Shaping a minibinder for a Bacillus DUF4158 domain

How does a small protein cover an oily surface without stranding the polar groups scattered across it? That is the problem posed by this site on a DUF4158 domain-containing protein from the Bacillus cereus group, where helices and loops set leucine, isoleucine and aromatic rings beside serine, threonine and histidine. Every structure and every change in binding here comes from prediction, not measurement.

The target: MTSIERTAYPRFKQNLTRKELNEIYTVTYEENQFAHRVARGTIPVFSLLVMLKSFQRLGYFPRPKDIPSVVIHHIRSSLRISNETEPNFRTKSIYRHQKVIREHLQVLPFGKDALHVATNAIYKASQVMDNPADLINVSIEELIKERYELPAFS

The 93-residue starting binder: DIYVELPIDGNRIIIRVKKEGDLYVIRISASDKKIKEKIKKKIKKEIGAKFTVYGDKFIVSLQDLIVILQVIADLLEGSEDPEEFFFLLLKIL

Predicted complex (target, then binder):
């Protein structure tokens, strides 16, 4: 039986280097402006940017507990906010922020259309390959190519 | 065996899948027998007489399994159901 853990399903990399943190998770000027247009106050802006940077890397919104502390710390430093400031992902506005992030990045939510894209890709690939991990990777690549949000993986 | 419970037409459908060599054994259960028979008829229409059905089992290739899952996916309700199906597919493979 093939475990999803043996595929290229997007995940946070373990043991991120400082160079990788700087290249991947530094908040840009445009991203900061976007967050301030959507959210009000330090904690909501910080929380939104953590989700934005996570979504850009993963193609899905991770569970808060799955976000590495080093990523959160790097984003906090990038914004020059207090070391004691923590993101808050337990607000009712989180789903609105996720929707706005998807719209900003022009990403479609995962629904029936996305499921058919994924299954059609696997069907076609199965005609010429039989490795389960490769079949799954083909579906993930097709979903990203067609600009669908991926199902959240934990 | 992989087990998934899905809402379809106001009912819950149970799907069990087991890989056996190059073939897949799929079993579809529903509390409402009409829904169960509806799903079975749609499956037979899409893959024809390629499979043997004795009782509640379908013994199919990967390609036919994908078609069966697509038939079931077309009947799904709610936004969470497509993601559950996607992970079911990944577990089967």
């Amino acid at each position: 039986m093939t475990s999803i853990e043996r595929t290229a399903y997007p995940r946070f990399k373990q043991n991120l280097t400082r160079k990788e943190l700087n290249e991947i998770y530094t908040v840009t000027y445009e991203e900061n402006q976007f967050a301030h247009r959507v959210a009000r106050g330090t904690i909501p802006v910080f929380s939104l940017l953590v989700m934005l940077k996570s979504f850009q890397r993963l193609g899905y919104f991770p569970r808060p507990k799955d976000i590495p502390s080093v990523v959160i710390h790097h984003i906090r430093s990038s914004l020059r906010i207090s070391n004691e400031t923590e993101p808050n992902f337990r607000t009712k506005s989180i789903y609105r922020h996720q929707k706005v992030i998807r719209e900003h990045l022009q990403v479609l939510p995962f629904g029936k259309d996305a499921l058919h894209v994924a299954t059609n890709a696997i069907y076609k690939a199965s005609q010429v390959m039989d490795n389960p991990a490769d079949l799954i990777n083909v579906s993930i690549e097709e979903l990203i190519k067609e600009r669908y949000e991926l199902p959240a993986f934990s | 065996d992989i087990y998934v419970e899905l809402p379809i037409d106001g009912n819950r459908i149970i799907i069990r899948v087991k890989k056996e060599g190059d073939l897949y054994v799929i079993r579809i259960s529903a509390s409402d027998k009409k829904i169960k028979e509806k799903i079975k008829k749609k499956i037979k229409k899409e893959i024809g007489a390629k499979f043997t059905v004795y009782g509640d089992k379908f013994i199919v290739s990967l390609q036919d399994l994908i078609v069966i899952l697509q038939v079931i996916a077309d009947l799904l309700e709610g936004s969470e159901d497509p993601e559950e199906f996607f992970f079911l597919l990944l577990k089967i493979l």

The binder's second helix lays I66 against the target's T119 and Y123, with Q63, Q70 and D74 supplying hydrogen bonds. Its third helix presents F86, F87 and L90 to a largely hydrophobic patch. Each swap alters the binder, and each design is compared with the working design, the best so far.

Q: What do L62→M and Q70→I in the second helix do alongside F85→M in the third?

A: Predicted binding is reduced. M62 shifts from the target's S126 to P132, and M85 keeps the contact with target L115. I70 still touches target T119, but its hydrocarbon side chain cannot make glutamine's hydrogen bonds to T119 and N120. That loss is a plausible cause, though the swaps are not separated.

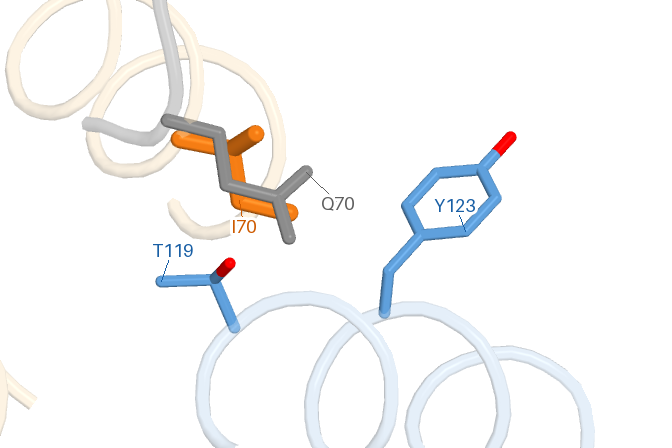
Q70→I near target T119 and Y123, with the old binder laid onto the new pose; the old side chain is gray, the new one orange and target residues blue. Each close-up shows one of several predicted models, with close polar atoms joined by dashes; the discussion ignores those that don't recur across predictions.

Q: How about Q63→M with the loop swap L76→R?

A: Predicted affinity is far lower, and the model cannot place the binder reliably. Methionine gives up Q63's side-chain hydrogen bonding to target S126. Arginine brings positive charge near target K112, which the backbone of L76 bonds to. Either could be responsible.

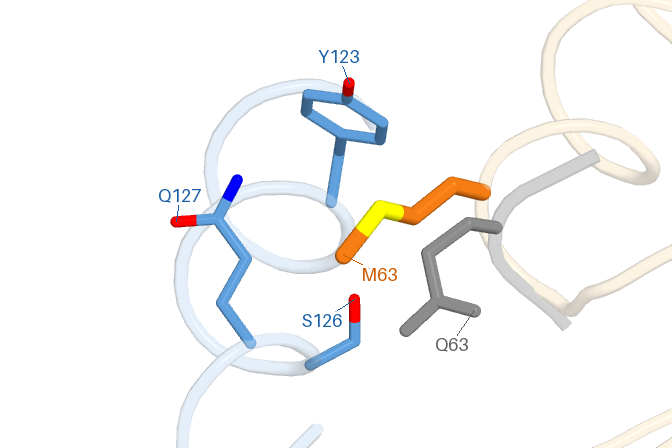
Q63→M with target Y123, S126 and Q127.

Q: Does the isomer swap I66→L matter?

A: Predicted binding is essentially unchanged. Leucine keeps target Y123 and trades T119 for I122, while the binder's Q70 loses its hydrogen bonds. Either hydrophobic shape seems to fit, and the starting binder remains the working design.

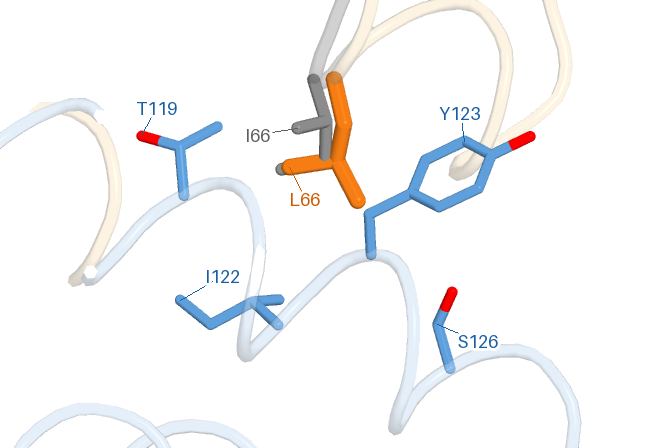
I66→L with target T119, I122, Y123 and S126.

Q: What follows from K45→E in the first helix and E83→Q in the third?

A: The pair is computed to be strongly favorable, and this becomes the working design. Position 45 has no lasting target contact either way. Q83 lies against the target's F110 and P151, just as glutamate did. A neutral amide may be cheaper to bury there than a carboxylate, but the contacts alone do not explain the gain.

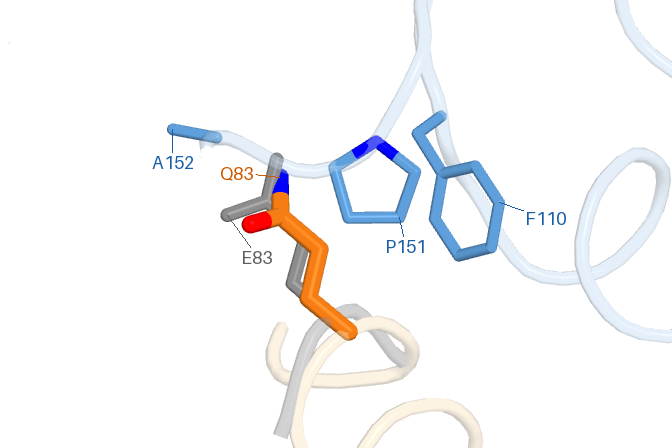
E83→Q with target F110, P151 and A152.

Q: What if L69→E, E77→D and P82→S come together?

A: The design badly underperforms in silico, leaving no trustworthy pose. P82 had nestled against the target's F110, G111, K112 and L115, whereas L69 and E77 had no steady contact. Charging a hydrophobic position like 69 might disturb the binder's own fold.

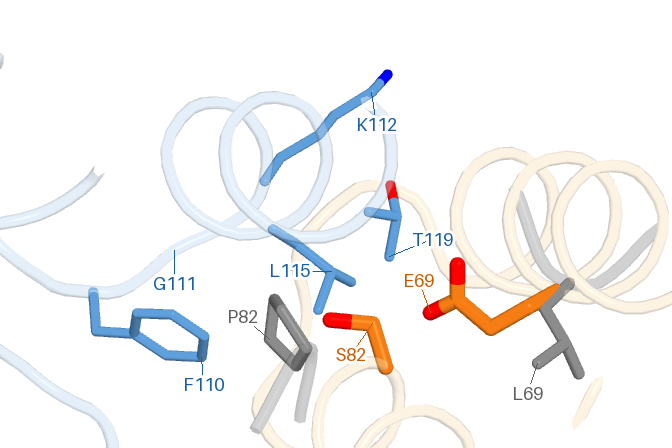
P82→S and L69→E with target F110, G111, K112, L115 and T119.

Q: And I66→R with L76→F?

A: The binder is much less likely to bind, by the model, and its placement is uncertain. L76 only grazed target K112, but I66 sat among target T119, I122 and Y123. That mostly nonpolar setting probably suits a long, charged arginine poorly, although phenylalanine may contribute.

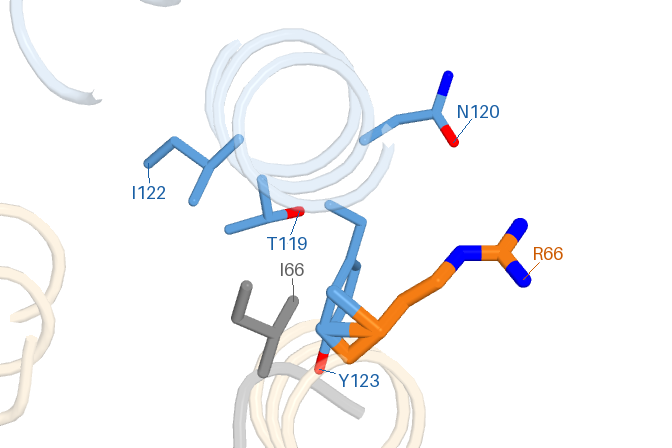
I66→R with target T119, N120, I122 and Y123.

Q: What does P82→S do alone?

A: Predicted affinity is about the same, and the swap is not kept. Serine retains target F110 and G111 but lets go of K112 and L115, while the binder's A73 and F86 pick up L115. The earlier collapse therefore probably involves L69→E or E77→D.

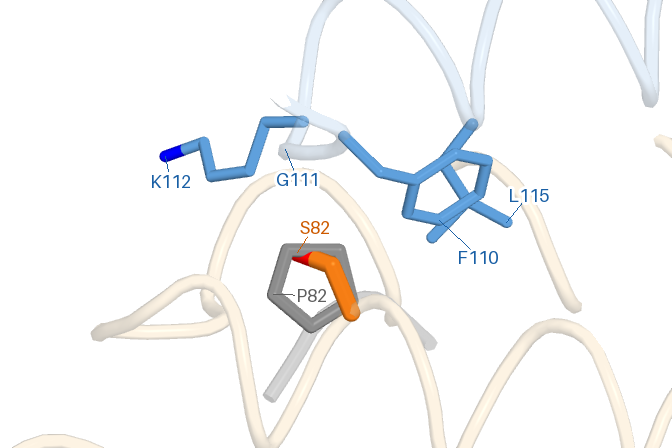
P82→S with target F110, G111, K112 and L115.

Q: How do Q83→V, F87→M and L93→R fare?

A: Predicted binding is sharply reduced, with no dependable pose to inspect. The swaps remove an amide beside target F110 and a ring beside P151 and A152, and put charge where the terminal leucine met target L135. Their individual costs are unknown.

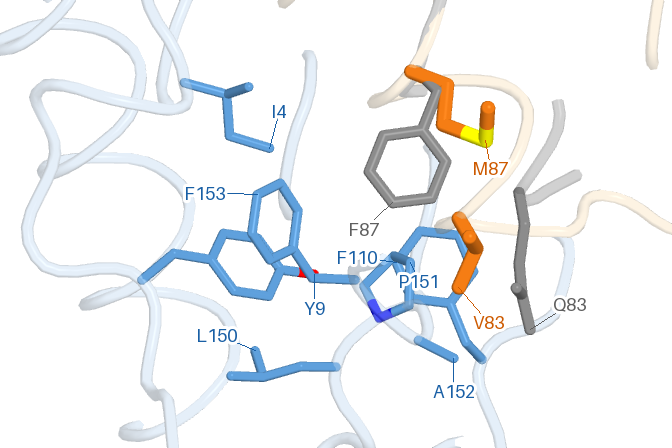
F87→M and Q83→V, with the variant laid onto the earlier pose, near target I4, Y9, F110, L150, P151, A152 and F153.

Q: What comes of A73→M, L76→Y and F86→A?

A: The combination is computed to be highly unfavorable. M73 adds contact with target L115, and Y76 stays marginal, like the leucine before it. F86 had spanned target F110, A118, S139 and P151; alanine touches F153 but no longer reaches A118 or S139. Unfilled space left by the ring is the likeliest explanation.

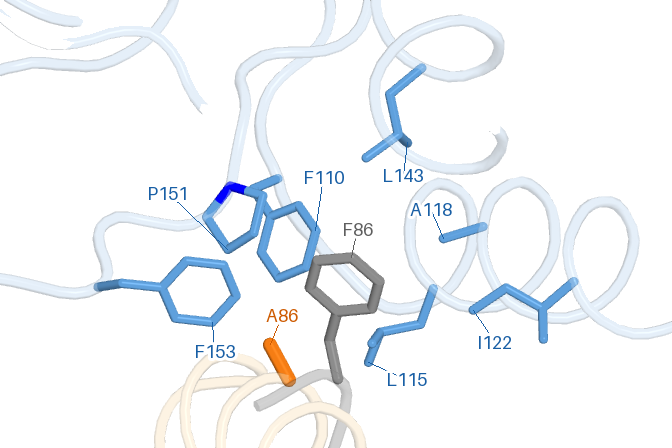
F86→A with target F110, L115, A118, I122, L143, P151 and F153.

Q: What about the loop swap K50→I with Q83→E?

A: Predicted affinity is much lower. Position 50 makes no persistent contact, and E83 meets the same target F110 and P151 as glutamine. Both comparisons of these side chains favor glutamine, suggesting that negative charge is costly here, though each includes another swap.

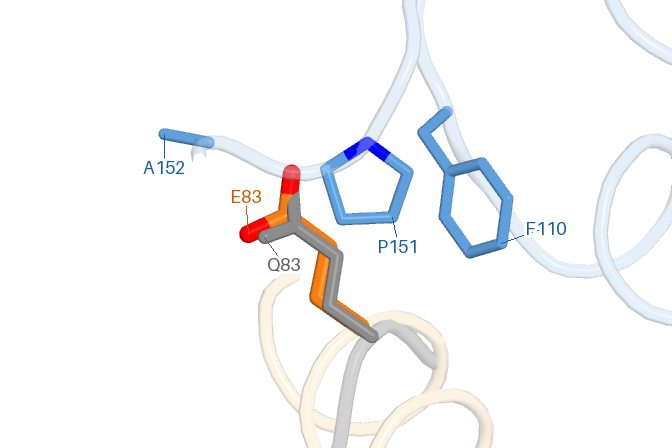
Q83→E with target F110, P151 and A152.

Q: Where do I66→S, Q70→H and F87→V lead?

A: This design underperforms by a wide margin in silico and yields no reliable complex. Serine and valine shrink the hydrophobic groups facing target Y123 and P151, respectively. Histidine may be unable to reproduce Q70's bonds to target T119 and N120. No single swap can be blamed.

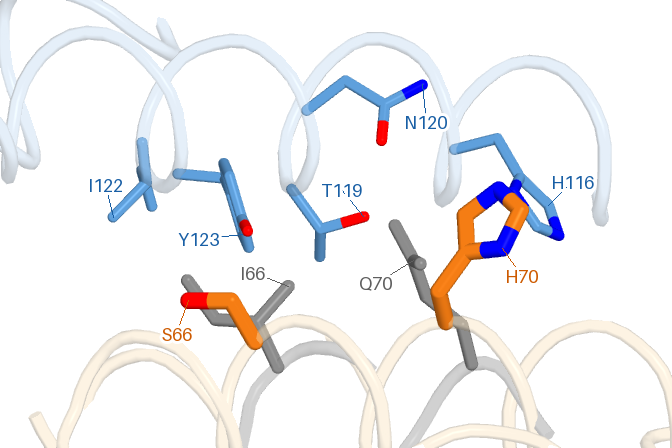
Q70→H and I66→S, with the variant laid onto the earlier pose, near target H116, T119, N120, I122 and Y123.

Q: What is the effect of F85→L?

A: Predicted binding is improved, and the swap joins the working design. Leucine touches target L115, as phenylalanine did. Nearby, the binder's A73 gains L115, F86 reaches target T119, and Q83 hydrogen-bonds to the backbone of target A152. The smaller side chain may let its neighbors settle more snugly.

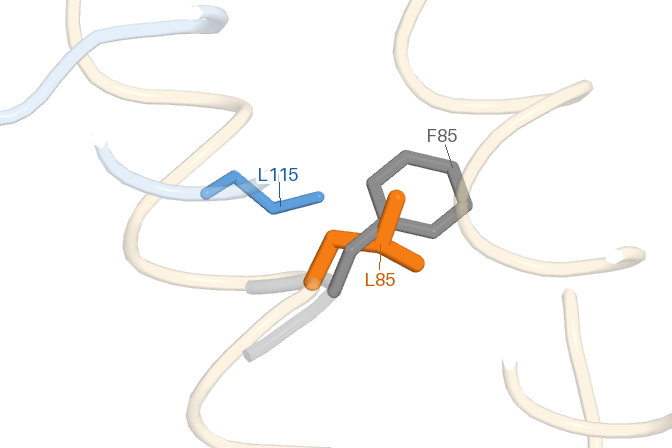
F85→L with target L115.

Q: Does E20→D, in the second strand, change anything?

A: The design performs about equally in silico and is not adopted. Neither acid makes steady contact with the target, and the charge is conserved.

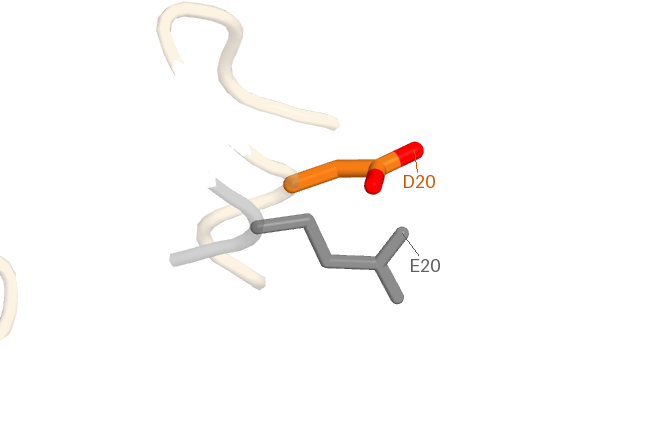
E20→D, with no target residue close enough to draw.

Q: What happens with P7→K in the first strand, plus P82→S and F87→L?

A: Predicted affinity is higher, so all three enter the working design. Position 7 stays off the interface, and S82 keeps only target G111. L87 retains target P151 but gives up I4, Y9, A152 and F153. Meanwhile, the binder's F86 gains target L115 and S139, and Q83 moves its hydrogen bond to the backbone of target F110. The third helix may be seated better, but no swap earns the credit alone.

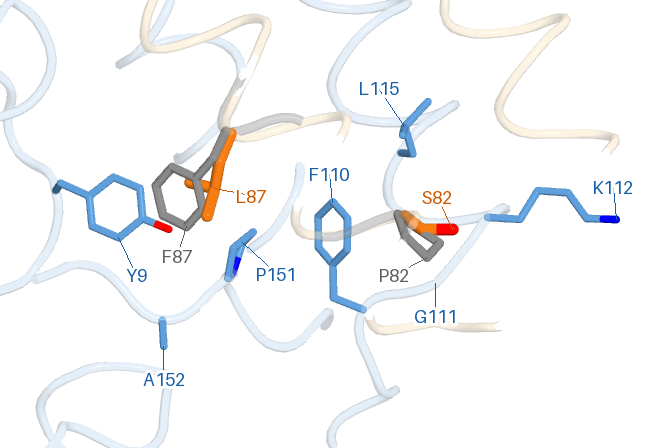
P82→S and F87→L with target Y9, F110, G111, K112, L115, P151 and A152.

Q: How does L93→F play out at the binder's tip?

A: The design is less likely to bind, by the model, and is set aside. F93 keeps target L135 and I136, adds I122 and P132, and bonds through its backbone to S3. Yet the binder's F86 loses target T119 and S139, so extra bulk at the tip may unseat a more valuable contact.

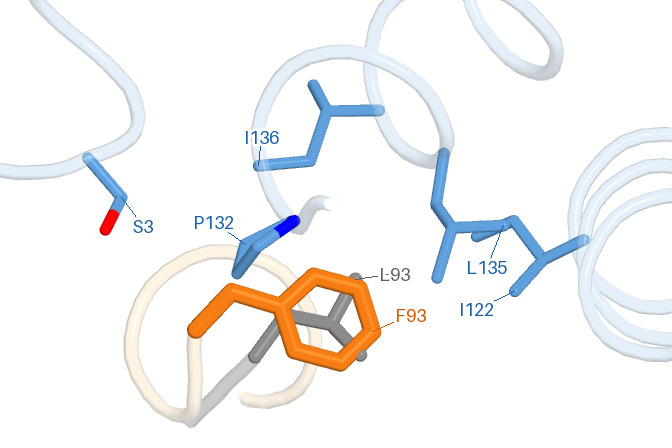
L93→F with target S3, I122, P132, L135 and I136.

The best design overall carries P7→K, K45→E, P82→S, E83→Q, F85→L and F87→L. It far outperforms the start in silico, with a confidently modelled interface.

Its sequence: DIYVELKIDGNRIIIRVKKEGDLYVIRISASDKKIKEKIKKKIKEEIGAKFTVYGDKFIVSLQDLIVILQVIADLLEGSEDSQELFLLLLKIL

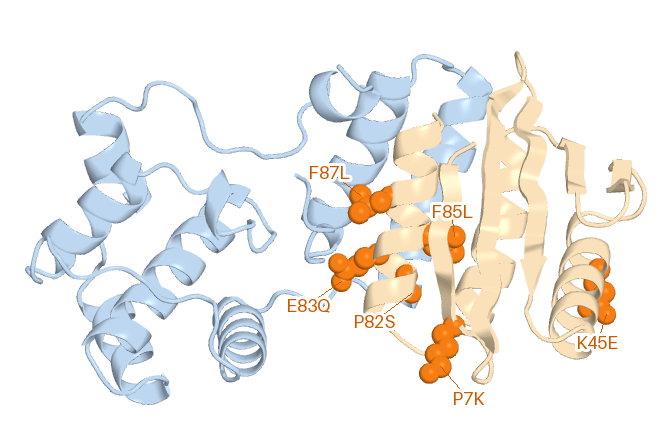
The whole final complex, with the target pale blue, the binder pale orange and side chains that differ from the start as orange spheres.

For this target, the predictions favor a large hydrophobic anchor at binder position 86, where phenylalanine reaches from target F110 to L143. Around it, they favor leucines at 85, 87 and 93, with L90 covering target I4 and I136, and neutral glutamine at 83. Position 82 tolerates proline or serine. On the second helix, they favor isoleucine or leucine at 66, flanked by polar partners: Q63 for target S126, Q70 for T119 and N120, and D74 for H116.

Although the evidence comes mostly from combined swaps, the predictions argue against charge at binder positions 66, 69, 83 and 93, against shrinking the anchor, and against making the hydrogen-bonding glutamines hydrophobic. They also discourage bulk for its own sake, since a side chain that touches more of the target can still lower predicted affinity.